Mutating a nanobody against an Ostreococcus ribosomal protein L17-like protein

The target is a ribosomal protein L17-like protein from Ostreococcus, or possibly one domain of it. The site is a mostly helical surface with adjoining loops and a mix of hydrophobic, polar and charged residues.

Target sequence: MRSSTLRILASQLVTKGKVTTTLAKAMEVRKLADRLISMSKQGSVDARRRIRAYLDTDEAHTKVSVELAGRYMDQQGGYTRVTRSKRRSGDGAQLAVVEFVPSERSKTF

Starting nanobody: EVQLVESGGGLVQAGGSLRLSCVASGIDIRDVQMAWYRQPPGNERDWVATIYRRYTNYADSVKGRFTVSRDNAKNTLYLQMNSLEPEDTATYYCWDYLRDIWGQGTLVTVSS

Backbone model:
């Protein structure tokens, strides 16, 4: 179930700051995370509703809406990066790490 | 119990100014993302402005005329409205983004 998996990965990325998964899923999670941060910067009812549709825990929602939105308020896009890592032993799938890009504004929280 | 109470609405002539207040209780608004919305008669609520710490953002229709601010000591959110137009006629609401809590609204009527 791709949407359920992406929601779980996005929540882990938001709450833990990074997540490791297959390269294909990492690329999708990166896109979703960038979109969530952009929506949270709008701060509207519609943005809140859409973010809650993806991040159903209070911890994850608070993290993206308060901490991450504030961190990236002065930049447009480029909030996450994907870095290839090793291949998984069992099926040989290419793994990758998704994480948030450091910001010059991160220390103003 | 968290409550938001708006005030400062009234009747004003086009070109005039008003300052709306939203007094919060039960929460500290210092680090809370807050917004102003307005609901014109017979229409849906429209976003007006958002404030979070030092960051503010405005709907295009109010940029340059409206300023959102807050007074942390009074736990109060403000909306300064200048150069009012009849199209600004609406009930104005303050909103706590994270808790999804609204005030009761305060009516602003702008006559031509």
């Amino acid at each position: 179930m791709r949407s359920s998996t992406l929601r779980i990965l996005a929540s882990q990325l938001v709450t833990k700051g990074k997540v490791t998964t297959t390269l294909a899923k990492a690329m999708e999670v990166r896109k979703l995370a960038d979109r969530l941060i952009s929506m949270s910067k709008q701060g509207s009812v519609d943005a809140r509703r859409r973010i809650r549709a993806y991040l159903d825990t209070d911890e994850a929602h608070t993290k993206v809406s308060v901490e991450l939105a504030g961190r990236y308020m002065d930049q447009q896009g480029g909030y996450t990066r994907v870095t290839r890592s090793k291949r998984r032993s069992g099926d040989g799938a290419q793994l990758a790490v998704v994480e948030f890009v450091p910001s010059e504004r991160s220390k103003t929280f | 119990e968290v409550q938001l109470v708006e005030s400062g609405g009234g009747l004003v002539q086009a070109g005039g100014s008003l300052r709306l207040s939203c007094v919060a209780s039960g929460i500290d608004i210092r680090d809370v993302q807050m917004a102003w919305y307005r609901q014109p008669p017979g229409n849906e609520r429209d976003w007006v402005a958002t404030i979070y710490r030092r960051y503010t953002n405005y709907a295009d229709s109010v940029k340059g005329r409206f300023t959102v601010s807050r007074d942390n000591a009074k736990n109060t959110l403000y909306l300064q409205m200048n150069s009012l137009e009849p199209e600004d006629t609406a009930t104005y609401y303050c909103w706590d983004y994270l808790r999804d809590i609204w005030g009761q609204g305060t009516l602003v009527t702008v006559s031509s």

Every structure and every effect on binding described here is a computed prediction, not a measurement. Numbering is sequential along each chain and follows no antibody scheme. Residues belong to the nanobody unless identified as the target's, and each variant is compared with the template, the best design so far.

In the starting model, Y52 and Y55 of CDR2 lie against target V66, G70, M73 and D74. CDR3 residues W95, Y97, L98 and D100 gather around target R48, while framework Y37 and W102 meet target V45.

1. Q33F, Y55L and W95Y together are predicted to impair binding. In the template, Q33 of CDR1 grazes target S40, G43 and S65, Y55 hydrogen bonds to target D74, and W95 rests on target S44, V45 and R48. Leucine cannot make that hydrogen bond, and tyrosine is smaller than tryptophan. The variant has no reliable docking geometry, however, and the three effects cannot be separated.

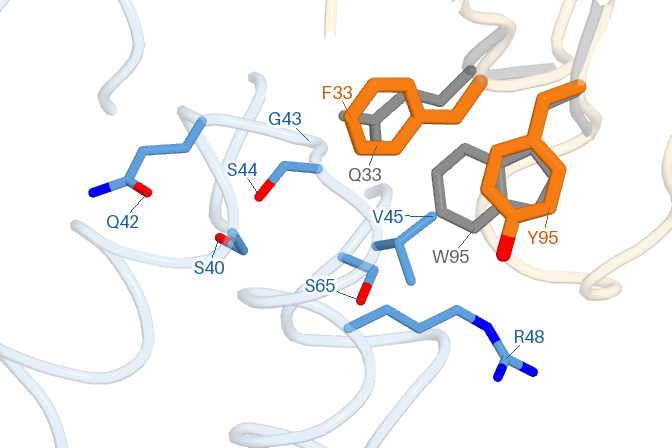
Q33F and W95Y overlaid on the template's pose near target G43, V45 and R48, with old side chains gray, new ones orange and target residues blue. In every panel, a dashed line is a polar contact in that particular model; the discussion ignores those that don't recur across predictions.

2. With W95Y alone, computed binding goes down sharply. The tryptophan spans target S44, V45 and R48, and no convincing complex forms without it. Its broad double ring probably covers the valine and the arginine's long side chain in a way that a single ring cannot.

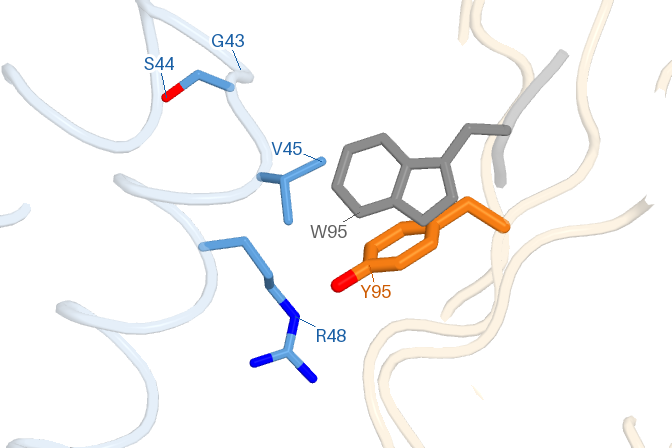
W95Y beside target S44, V45 and R48.

3. R54K in CDR2 is predicted to improve binding, and this variant becomes the template. Both side chains put a positive charge close to target R105, so the potential repulsion remains. Lysine's smaller charged group may be easier to accommodate, but the contacts do not explain the gain.

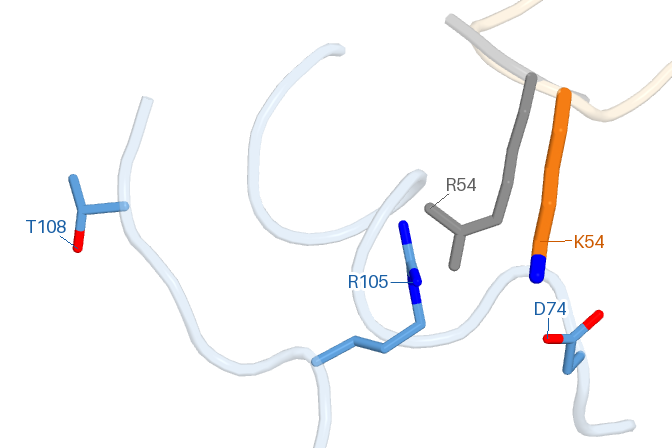
R54K with target D74, R105 and T108.

4. The variant with Q33Y, Y55F and D100E is predicted to bind much more weakly. It cannot be placed reliably, so only the old contacts offer clues. Y55F removes the hydroxyl available to target D74, D100E lengthens the side chain that forms a salt bridge with target R48, and Q33Y adds a ring near the target's S40 to G43 stretch. Any of these could contribute.

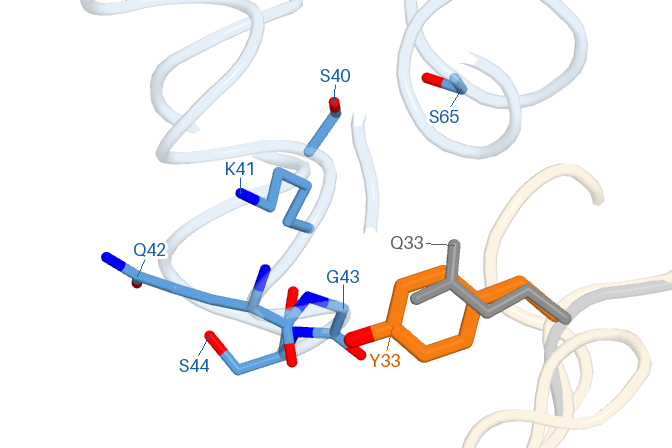
Q33Y overlaid on the template's pose near target S40, G43 and S65.

5. Combining Q33Y, Y52D and Y97Q is predicted to impair binding severely, leaving no dependable pose. Y52 normally covers target V66, A69, G70 and M73, while Y97 lies against target G43, R48 and S65. Replacing both rings with smaller polar groups probably sacrifices packing, and aspartate would also bring a charge to a largely nonpolar patch.

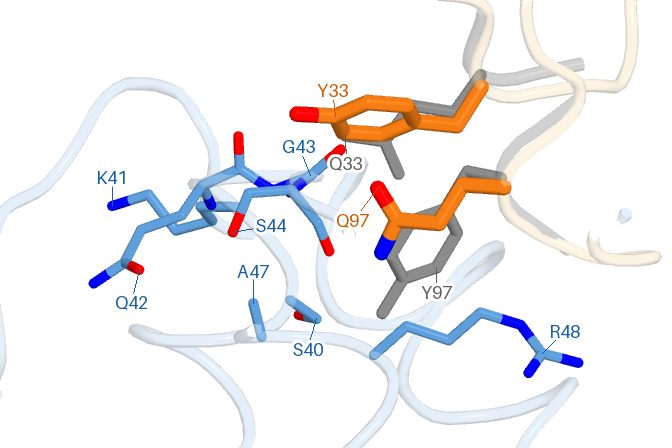
Y97Q and Q33Y superimposed on the template's pose, with target S40, G43 and R48.

6. Y97R sends computed binding far down. The template's tyrosine fits against target G43, R48 and S65, whereas the arginine variant finds no clear position. The likely costs are the missing ring and a new positive charge beside target R48.

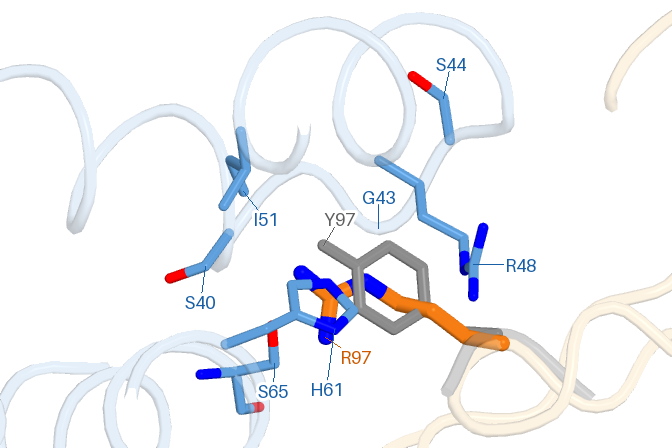
Y97R overlaid on the template's pose among target G43, R48, H61 and S65.

7. D31N leaves predicted binding about the same and is not kept. Either side chain only brushes target V66, which suggests that the charge at this CDR1 position matters little.

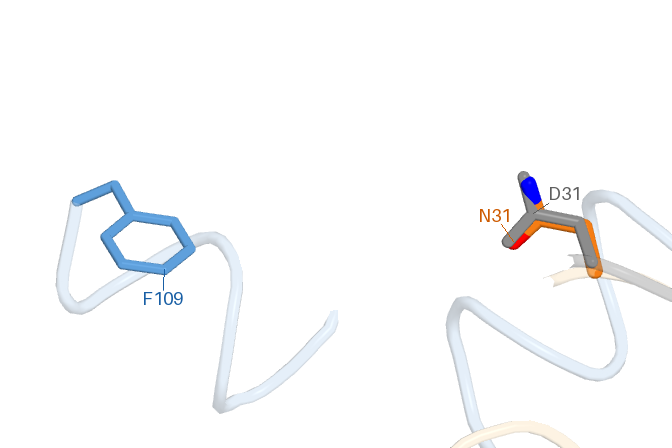
D31N shown with target F109.

8. When D31N is joined by Q33A and Y52F, computed binding drops steeply, and the model settles on no trustworthy complex. Alanine shortens the reach toward the target's S40 to G43 stretch, and phenylalanine lacks the hydroxyl for a bond to the backbone of target V66. D31N was neutral alone, so suspicion falls on the other two or on the combination.

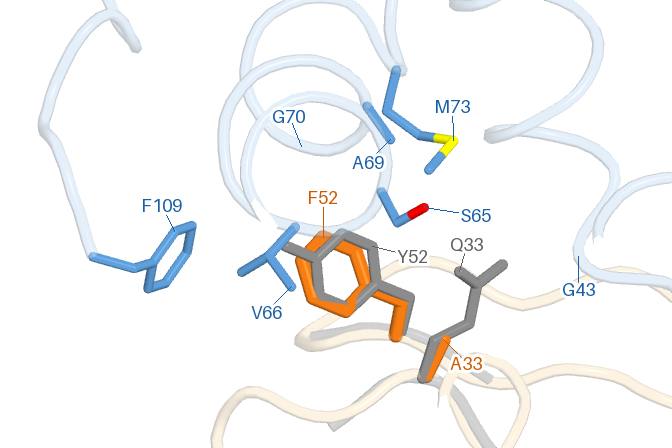
Y52F and Q33A laid onto the template's pose near target G43, V66, G70 and M73.

9. Y52F, R53Y and Y55E make no appreciable difference to predicted binding, so the template stays. F52 keeps target A69, G70 and M73 but loses the hydrogen bond and packing at target V66, which L98 now touches. Y53 lies against target G70, M73 and F109, where arginine made only glancing contacts. E55 still meets target M73 but trades the hydrogen bond to target D74 for a nearby like charge. Added packing plausibly offsets the polar losses.

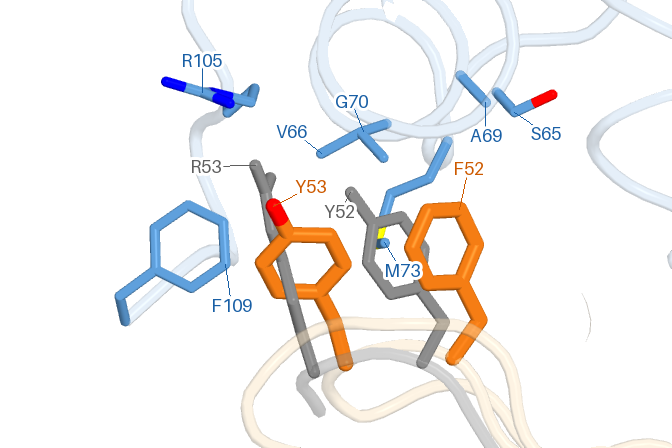
Y52F and R53Y with target V66, G70, M73 and F109.

10. Q33A, Y52F and K54G are predicted to weaken binding greatly, and the bound arrangement becomes uncertain. Glycine removes the like charge near target R105 but may also loosen CDR2. This variant shares Q33A and Y52F with variant 8, which points toward that pair without isolating either mutation.

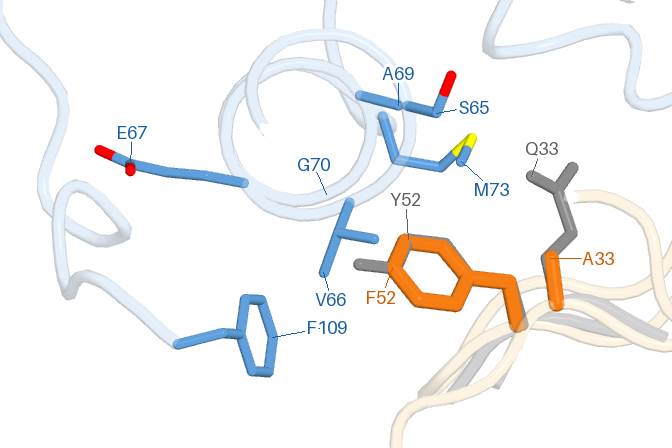
Y52F and Q33A superimposed on the template's pose beside target S65, V66, A69 and M73.

11. With Q33K, Y52F and K54R, the nanobody is predicted to bind more tightly, and all three carry forward. Where glutamine only skimmed the surface, K33 hydrogen bonds to the backbone of target S40 and S65, a natural job for a long side chain ending in a donor. F52 gives up the bond to target V66 and the contact with target M73 but stays on target V66, A69 and G70. The restored R54 has no persistent contact. The new lysine bonds are a plausible source of the gain, though Q33K is not tested alone.

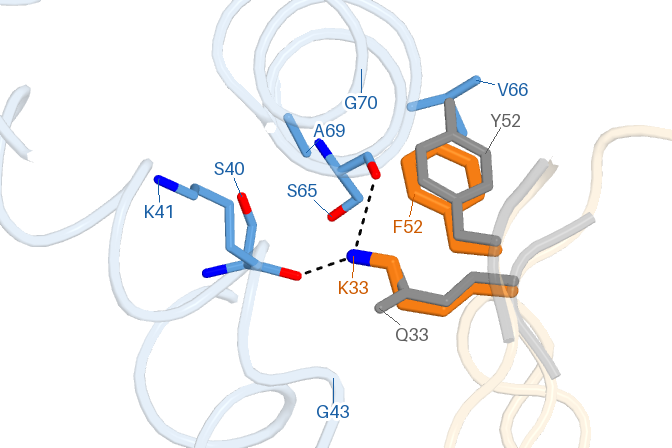
Y52F and Q33K with target S40, S65, V66 and G70.

12. L98P is predicted to impair binding heavily. L98 touches target T62 and hydrogen bonds through its own backbone to target R48, while the proline variant has no credible pose. Proline restricts backbone geometry, so it may distort the part of CDR3 that receives this arginine.

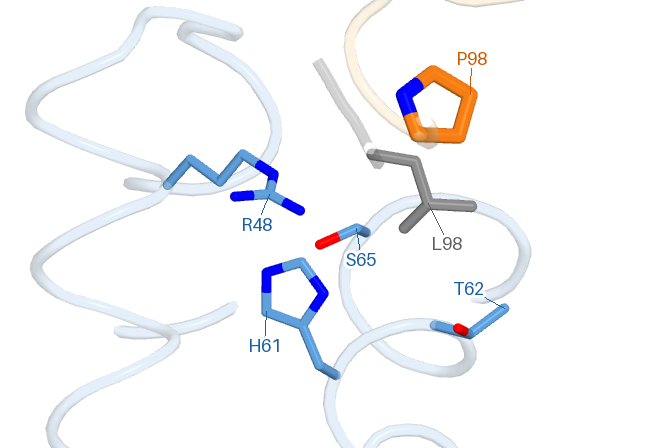
L98P near target R48, H61 and T62.

13. Computed binding falls a long way with K33A, Y55L and L98K, and no well-defined complex emerges. The new side chains cannot reproduce the bonds from K33 to target S40 and S65, or from Y55 to target D74. L98K also introduces a positive charge near target R48. How the loss divides among them is unknown.

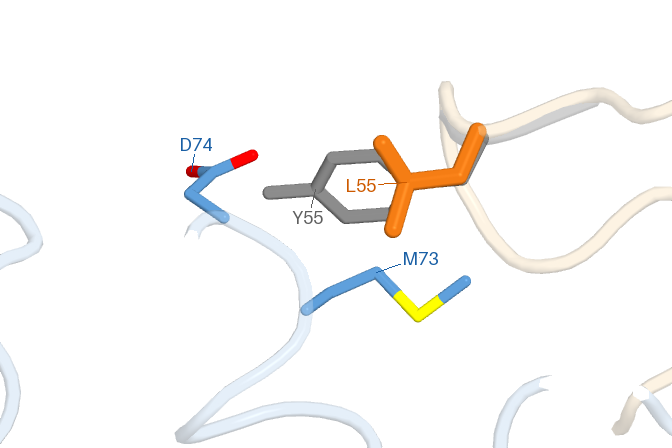
Y55L overlaid on the template's pose beside target M73 and D74.

14. The Y97Q variant is predicted to bind far more weakly and cannot be positioned with confidence. Glutamine is neutral, so charge repulsion cannot be the general explanation for losses at this position. What it shares with arginine is the lack of an aromatic face to set against target G43, R48 and S65.

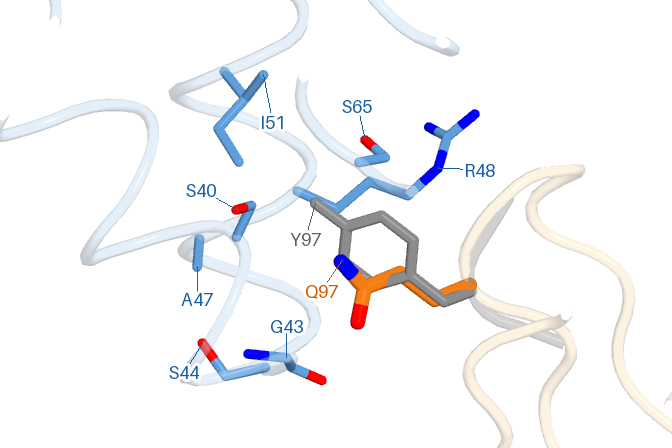
Y97Q among target G43, R48, I51 and S65.

15. With D28T, V32L and K33T, all in CDR1, computed binding goes up, making this the new template. Position 28 has no lasting contact before or after. The longer L32 reaches target V66, a good hydrophobic match, and T33 exchanges lysine's hydrogen bonds for a close fit against target G43. Elsewhere, F52 picks up target M73, R53 bonds to the backbone of target V66, and Y97 bonds to target H61. The loops seem to settle better as a group, so no single mutation earns the credit.

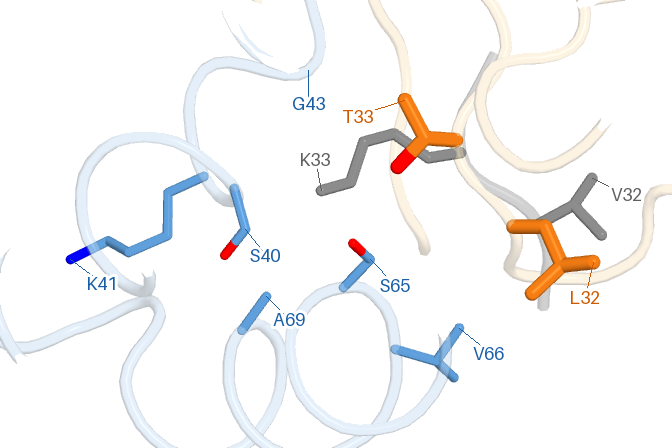
K33T and V32L with target S40, G43, S65 and V66.

16. T33V, F52L and Y97A bring a large drop in predicted binding. V33 still meets target G43, and L52 keeps target A69, G70 and M73. A97 retains the backbone bond to target R48 but loses all of tyrosine's packing and its hydrogen bonds to target H61 and S65. Positions 32, 52 and 53 also let go of target V66. New contacts from T50 to the backbone of target G43 and from R53 to target M73 do not compensate. Given the earlier single mutations, Y97A is the leading suspect.

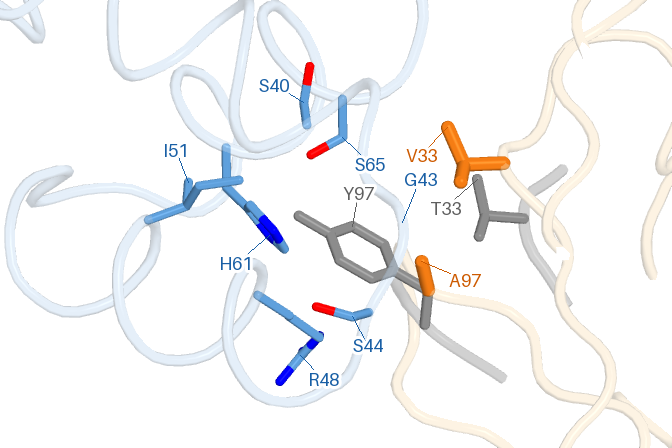
Y97A and T33V near target G43, R48, H61 and S65.

17. Y97Q, now on the template with the altered CDR1, is again predicted to impair binding strongly, with no reliable pose. Here the tyrosine both packs into the site and hydrogen bonds to target H61 and S65. Glutamine can form hydrogen bonds too, but apparently cannot replace a hydroxyl held on a rigid ring.

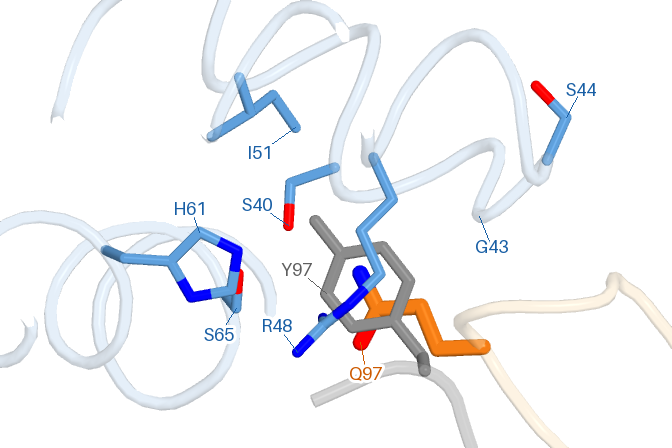
Y97Q with target R48, I51, H61 and S65.

18. The reversions T28D, T33Q and F52Y make computed binding much weaker and are discarded. D28 has no steady contact, while Q33 and Y52 gain hydrogen bonds to the backbone of target S40 and V66, respectively, and R53 touches target F109. However, L32 and R53 lose their hold on target V66, and Y97 loses its bond to target H61. The new bonds seem to come at the expense of the overall fit, and leucine at 32 does not by itself secure its contact.

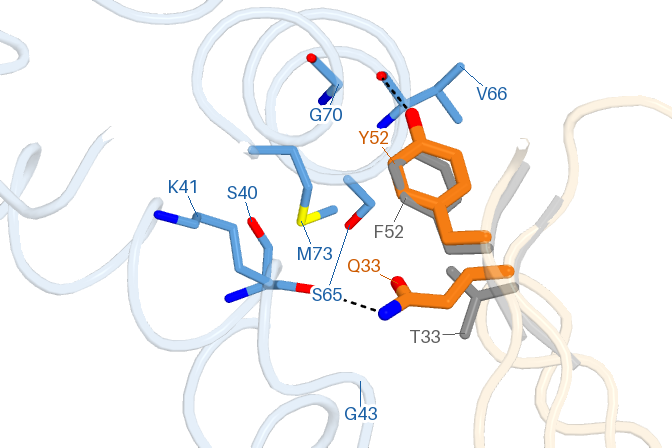
F52Y and T33Q beside target S40, G43, V66 and M73.

The best design overall is variant 15, which differs from the start by D28T, V32L, Q33T and Y52F, with position 54 back at arginine. It is predicted to bind much more tightly than the starting nanobody, although confidence in its modelled interface is only moderate.

Final sequence: EVQLVESGGGLVQAGGSLRLSCVASGITIRDLTMAWYRQPPGNERDWVATIFRRYTNYADSVKGRFTVSRDNAKNTLYLQMNSLEPEDTATYYCWDYLRDIWGQGTLVTVSS

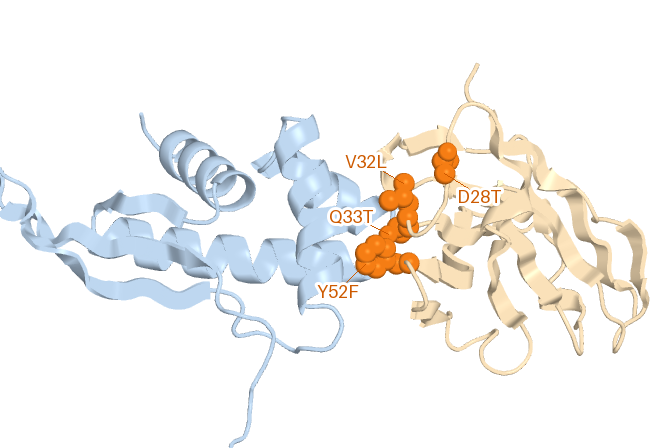
The whole final complex, with the target pale blue, the nanobody pale orange and side chains that differ from the start as orange spheres.

Against this target, the predictions most clearly favor large aromatics around target R48. Keep tryptophan at 95, and keep tyrosine at 97, where it also hydrogen bonds to target H61 and S65. L98 offers its backbone to target R48, and D100 supplies the opposite charge, though that role is never tested alone. Framework Y37 and W102 cover target V45 and are never varied.

On the target's V66 to M73 patch, the favored combination is hydrophobic: leucine at 32 and phenylalanine at 52, accompanied by a compact threonine at 33 against target G43. Polar contacts border it in the final model, with R53 bonding to the backbone of target V66, R54 forming a salt bridge with target D74, and Y55 hydrogen bonding to the same aspartate. These preferences rest mostly on combined mutations, so treat them as a set.

The predictions argue against a smaller ring at 95, a nonaromatic residue at 97 and proline at 98. Every variant with alanine or an aromatic at 33 also has weaker computed binding, although always alongside other mutations. An extra hydrogen bond is best judged by what happens to the packing around it.